Side-chain changes in a minibinder against the gamma subunit of dissimilatory sulfite reductase

The surface this binder covers on the gamma subunit of bacterial dissimilatory sulfite reductase is part helix and part loop. The helices present hydrophobic side chains among lysines and an arginine, while the loops contribute the target's C-terminal tail and a short acidic stretch. All structures and changes in binding described here are computed predictions, not measurements.

Target sequence: MPTFEVHGKCYAVDEDGFLEEPTLWNEDVAKDFAESEAIADLSPDHWKVINYIRNYYLQFGIAPMIRKVCKETGFKLNEIYKLFPSGPAKGACKLAGLPKPTGCV

Starting binder, 72 residues: SPKYDYDDRTQELVFKALDIVIEALKKGLSDRQLIRLVRRFARRQGASEKDVEIIIAIAVEWFRFFRFAQNQ

In the starting model, the binder's N-terminal loop and first helix lie along target Arg67, Lys76, Leu77, Asn78 and Tyr81. Its third helix reaches target Ile66, Ala89, Lys90 and the tail that runs from Lys100. Each variant is made from the best design so far, and its changes carry forward only if it improves on that design.

The first variant combines Q11E and F66S. Judged against the starting design, its predicted hold on the target is neither firmer nor looser. Binder Glu11 keeps the glutamine's contacts with target Lys76 and Leu77 and adds a hydrogen bond to the backbone of Asn78. Binder Ser66 gives up the phenylalanine's contacts with target Pro101 and Gly103. The binder also shifts, trading contacts elsewhere, which may offset the missing ring. Neither change is kept.

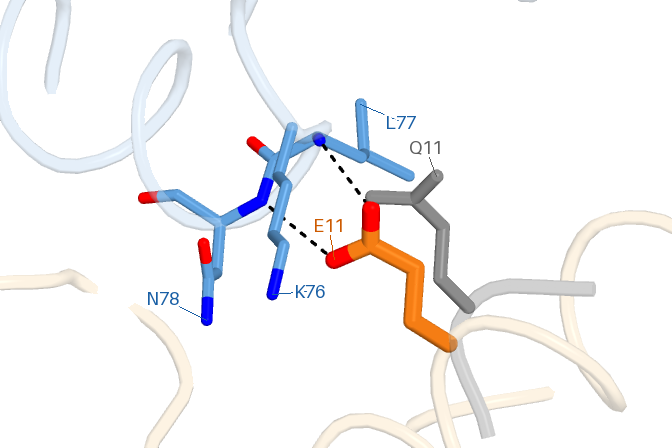
Q11E, with the old side chain in gray, the new one in orange, and target Lys76, Leu77 and Asn78 in blue. Each close-up shows one of several predicted models, with close polar atoms joined by dashes; the discussion ignores those that don't recur across predictions.

Due to Y4F and D8H, the modelled interaction is undermined. Binder Tyr4 starts out against target Tyr81, and binder Asp8 forms a salt bridge with target Lys76. The variant cannot be placed reliably, so its contacts are unknown. Histidine lacks the negative charge for that bridge, a plausible cost, though the missing tyrosine hydroxyl may matter too.

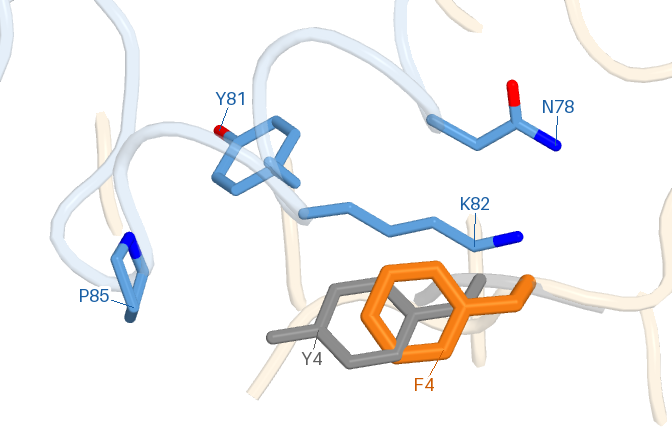
Y4F beside target Asn78, Tyr81, Lys82 and Pro85.

The pair F15Q and E61L is predicted to be strongly unfavorable for binding. Binder Phe15 ordinarily sits among target Ile66, Arg67, Cys70 and Leu77, while binder Glu61 hydrogen-bonds to target Tyr81. No dependable arrangement emerges for the variant. Both changes look mismatched, since one brings a polar amide to a mostly hydrophobic patch and the other removes a hydrogen-bond acceptor.

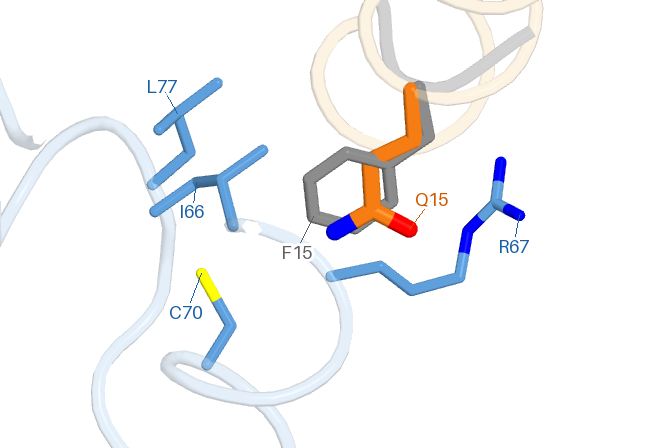
F15Q, overlaid on the earlier design's pose, with target Ile66, Arg67, Cys70 and Leu77.

The V14F and F65E variant, set against the starting design, is expected to be a much weaker binder. Binder Val14 rests on target Leu77, and binder Phe65 spans target Phe18, Ala89, Lys90, Lys100 and Pro101. With both replaced, the binder's position becomes uncertain. A charge at position 65 is probably costly to bury despite the nearby lysines, and a ring at 14 may be crowded.

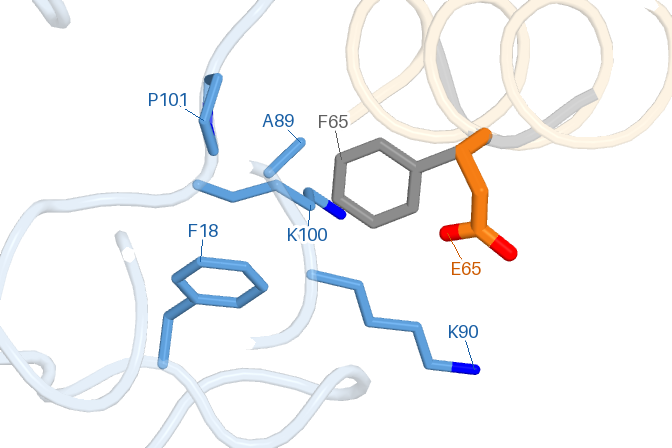
F65E, overlaid on the earlier design's pose, with target Phe18, Ala89, Lys90, Lys100 and Pro101.

With Q11E and L18F in place, computed binding is about the same as for the starting design. Binder Glu11 preserves the contacts with target Lys76 and Leu77. The hydrogen bond goes to the target backbone, which may be why either an amide or an acid serves. Binder Leu18 only grazes target Ile66, whereas the new phenylalanine reaches target Val105. Meanwhile, binder Asp19 loses its salt bridge with target Arg67, so gains and losses may cancel. The starting design stays.

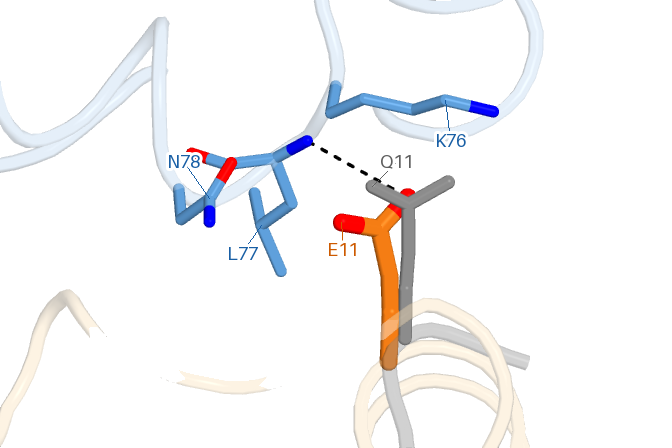
Q11E next to target Lys76, Leu77 and Asn78.

Judged against the starting design, the D19Q and I22A variant has a firmer predicted hold. Binder Ile22 hardly reaches target Val105, but the smaller Ala22 settles against target Cys104, perhaps by letting the tail approach the first helix. Binder Gln19 drops the salt bridge with target Arg67, which pairs with binder Glu12 instead. Neither change is tested alone, and both carry forward in the new best design so far.

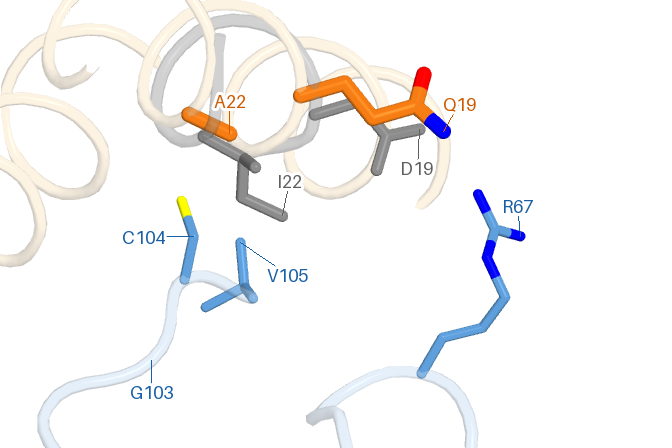
I22A and D19Q with target Arg67, Gly103, Cys104 and Val105.

Due to F15Q and V21A, the predicted interaction is severely undermined. Before the changes, binder Phe15 covers target Ile66, Arg67, Cys70 and Leu77, and binder Val21 just brushes target Cys104. Afterward there is no trustworthy placement. Losing the ring is the likelier cause, since F15Q also appears in an earlier variant that fares badly.

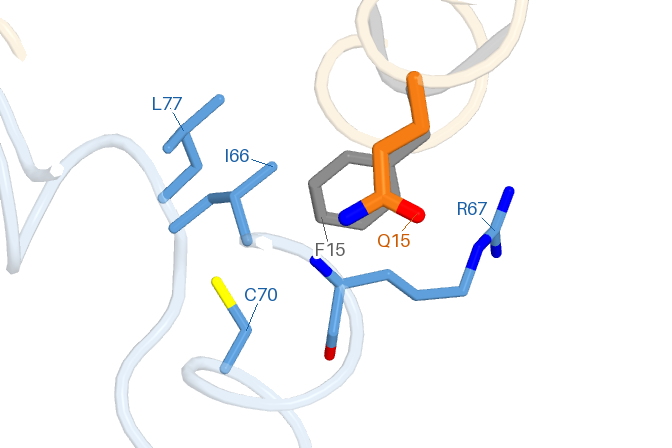
F15Q among target Ile66, Arg67, Cys70 and Leu77, with the variant superimposed on the earlier design's pose.

Together, Y4D and D8R are computed to be highly unfavorable for binding. In the best design so far, binder Tyr4 lies against target Tyr81 and Lys82, and binder Asp8 pairs with target Lys76. The variant's geometry is unresolved, but arginine would put a positive charge beside that lysine, and aspartate offers little of tyrosine's packing surface.

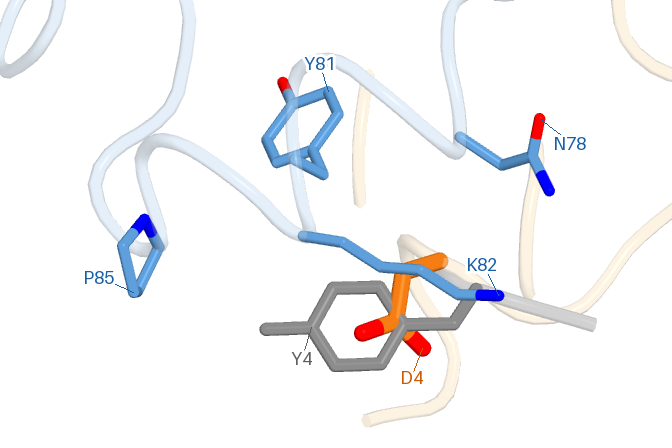
Y4D near target Asn78, Tyr81, Lys82 and Pro85.

The K3I and V14M variant, set against the best design so far, is modelled as a far weaker binder. Binder Lys3 contacts target Tyr81, while Ile3 finds no lasting partner. Binder Met14 still meets target Leu77, as the valine does. Elsewhere, binder Phe65 leaves target Ala89, and binder Val21 and Trp62 gain contact with target Cys104. These modest differences do not explain so large a drop.

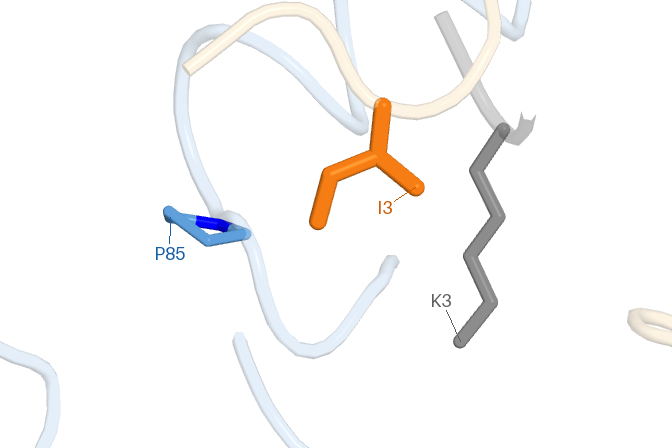
K3I with target Pro85, the old binder superimposed on the new pose.

With E12Y and F66Y in place, predicted binding is much weaker than for the best design so far. Binder Glu12 supplies the salt bridge to target Arg67, and binder Phe66 lies along target Pro101, Thr102, Gly103 and Val105. No reliable complex is obtained for the variant. With glutamine at binder position 19, E12Y probably leaves the arginine without an acidic partner, and the added hydroxyl at 66 may fit the tail poorly.

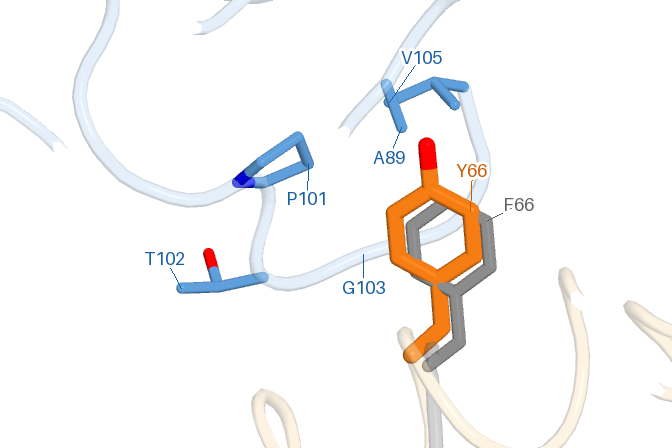
F66Y with target Ala89, Pro101, Thr102, Gly103 and Val105.

Judged against the best design so far, the Y6R and F68R variant's modelled hold is far looser. Binder Tyr6 both rests against and hydrogen-bonds with target Asn78, whereas Arg6 makes no steady contact. At binder position 68, a glancing contact with target Lys100 gives way to a salt bridge with target Asp16, and binder Glu61 gains one with target Lys90. Such charge pairs apparently cannot make up for releasing the binder's loop.

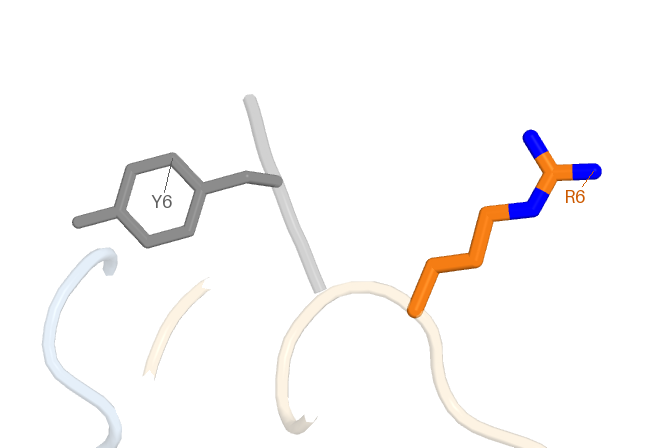
Y6R, with the old binder superimposed on the new pose and no target residue near enough to draw.

Due to W62F and F68D, the computed interaction is reinforced. Binder Phe62 retains the tryptophan's contacts with target Ile66 and Pro88 but gives up Val105 and a hydrogen bond to Tyr81. Binder Asp68, like the phenylalanine, only skims target Lys100. The contacts do not account for the gain, although a smaller ring may fit more easily. This variant becomes the best design so far.

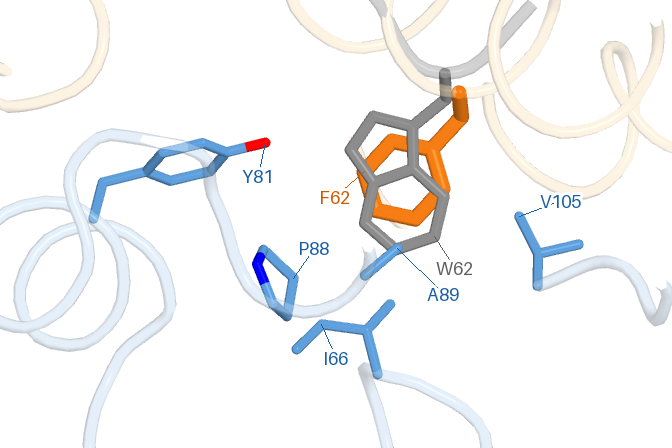
W62F among target Ile66, Tyr81, Pro88, Ala89 and Val105.

The pair Q19D and F65V is predicted to be favorable for binding. Binder Gln19 has no steady partner, and the restored Asp19 takes the salt bridge with target Arg67 back from binder Glu12. Binder Val65 keeps target Ala89, Lys90 and Pro101 while letting go of Phe18 and Lys100, and binder Val21 now meets target Val105. A compact hydrophobic residue may seat the helix better here, even though binder Asp68 ends up near the like-charged target Asp16. Both changes carry forward.

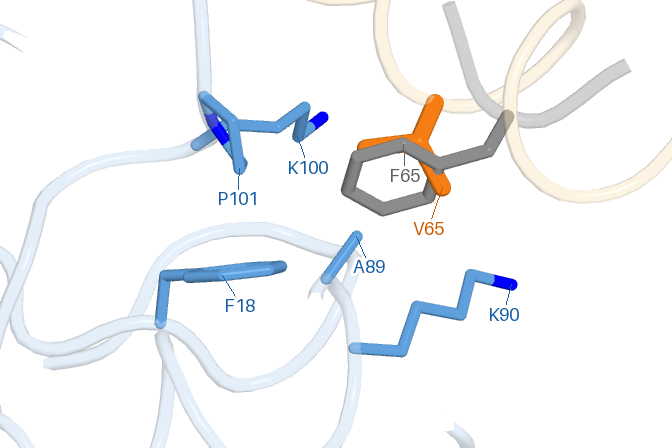
F65V with target Phe18, Ala89, Lys90, Lys100 and Pro101.

The V65D and F66Q variant, set against this new best design, is expected to bind far more weakly. Binder Asp65 forms a salt bridge with target Lys90 but loses the valine's contacts with Ala89 and Pro101. Binder Gln66 hydrogen-bonds to the backbone of target Gly103 but loses the ring's contacts with Pro101, Cys104 and Val105. The new polar bonds seem a poor exchange for that hydrophobic coverage.

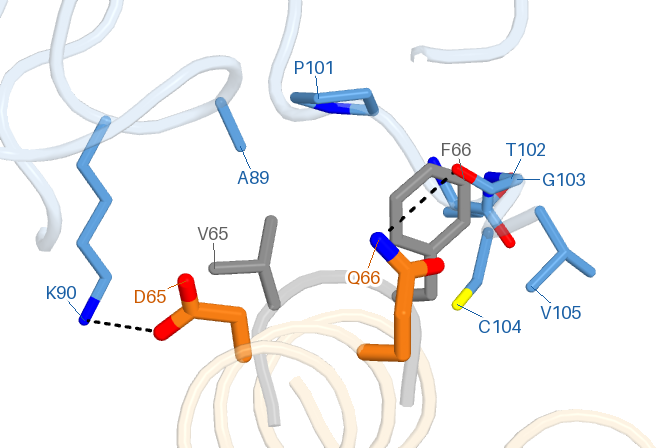
F66Q and V65D with target Ala89, Lys90 and the stretch from Pro101 to Val105.

With F15N and Q72N in place, modelled binding is much weaker than for the best design so far. There, binder Phe15 leans on target Arg67 and Cys70, while the binder's terminal Gln72 scarcely reaches target Glu15 and Lys100. The variant has no well-defined position on the target. Trading the ring at 15 for a polar amide is again the more plausible cause.

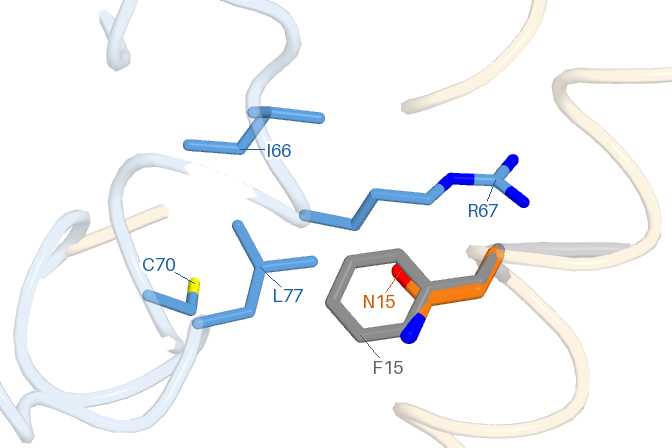
F15N, overlaid on the earlier design's pose, with target Ile66, Arg67, Cys70 and Leu77.

Judged against the best design so far, the K3Y and V65F variant has a looser predicted hold. Binder Tyr3 reaches target Tyr81, where Lys3 now has no steady contact, and binder Phe65 adds target Phe18 and Lys100 to the valine's partners. The extra contacts do not explain the loss. It agrees with a preference for valine at 65, though the change at position 3 could also be responsible.

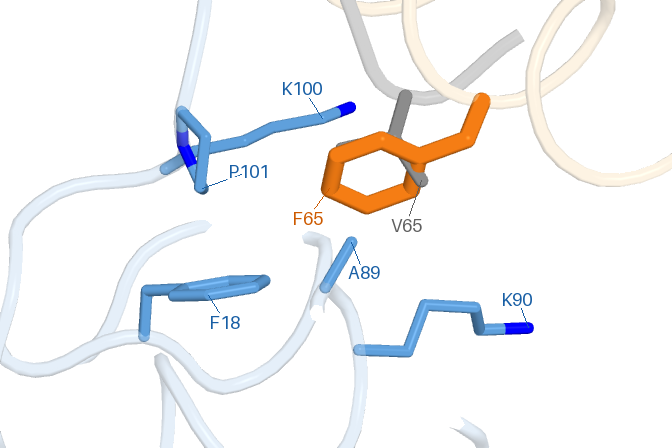
V65F with target Phe18, Ala89, Lys90, Lys100 and Pro101.

Due to D8N and V21F, the interaction is predicted to be greatly undermined. Binder Asn8 makes only a neutral hydrogen bond to target Lys76 in place of the salt bridge. Binder Phe21 contacts target Val105, as the valine does. Every variant that removes the charge at position 8 fares worse, which suggests the bridge matters, but added bulk at 21 cannot be ruled out.

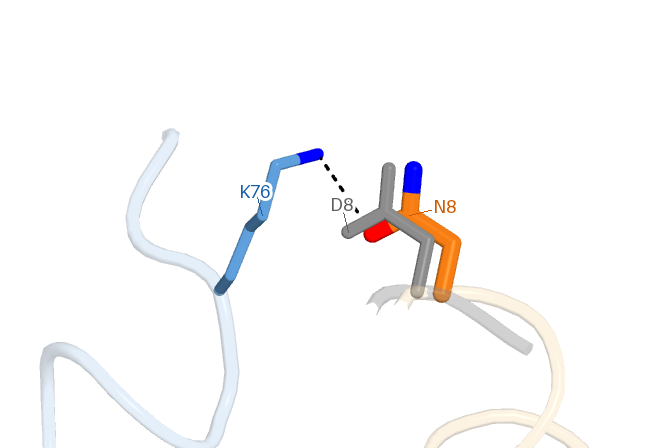
D8N beside target Lys76.

Together, D19S and D68I are computed to be very unfavorable for binding. Binder Ser19 loses the salt bridge to target Arg67, which returns to binder Glu12, and binder Val21 comes away from target Val105. Binder Ile68 removes the like charge near target Asp16 and rests against target Lys100. The contacts explain little of so large a loss, though removing two acids may reduce attraction to this largely basic site.

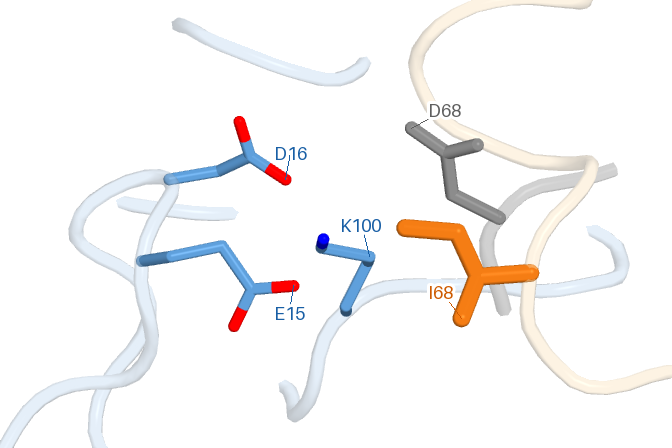
D68I with target Glu15, Asp16 and Lys100.

The best design overall is the one reached with Q19D and F65V, and its predicted binding is far better than that of the start. Because position 19 returns to aspartate, its net changes are I22A, W62F, F65V and F68D. Its interface is modelled with confidence.

Final sequence: SPKYDYDDRTQELVFKALDIVAEALKKGLSDRQLIRLVRRFARRQGASEKDVEIIIAIAVEFFRVFRDAQNQ

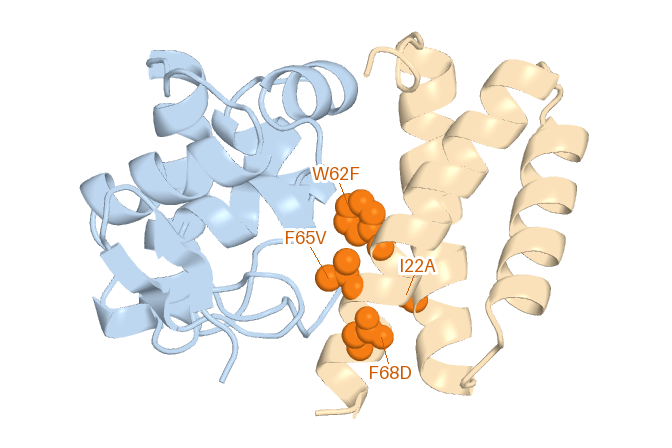
The whole final complex, with the target in pale blue, the binder in pale orange, and side chains that differ from the start as orange spheres.

Since the changes come in pairs, what this target wants at any one position is an inference. Along the binder's loop and first helix, the predictions favor Tyr4 and Tyr6 against target Tyr81 and Asn78, an acid at 8 for target Lys76, and Phe15 over target Arg67 and Cys70. They also favor an acid within reach of that arginine, supplied by Asp19 in the best design. Binder position 11 accepts glutamine or glutamate, while small hydrophobic residues suit the rest of this helix face: Val14, Val21 and Ala22.

On the third helix, the predictions favor Glu61 for target Tyr81, Phe62 against target Ile66 and Pro88, Val65 against target Ala89, Lys90 and Pro101, and Asp68 at the rim. Phe66 covers the target's tail, although serine is tolerated there in a variant with a shifted pose. They argue against polar amides at 15, acids at 65, losing the charge at 8, and giving up hydrophobic contact to gain a salt bridge. Extra bulk is no sure route to better predicted binding either, as every improving variant makes at least one large hydrophobic side chain smaller.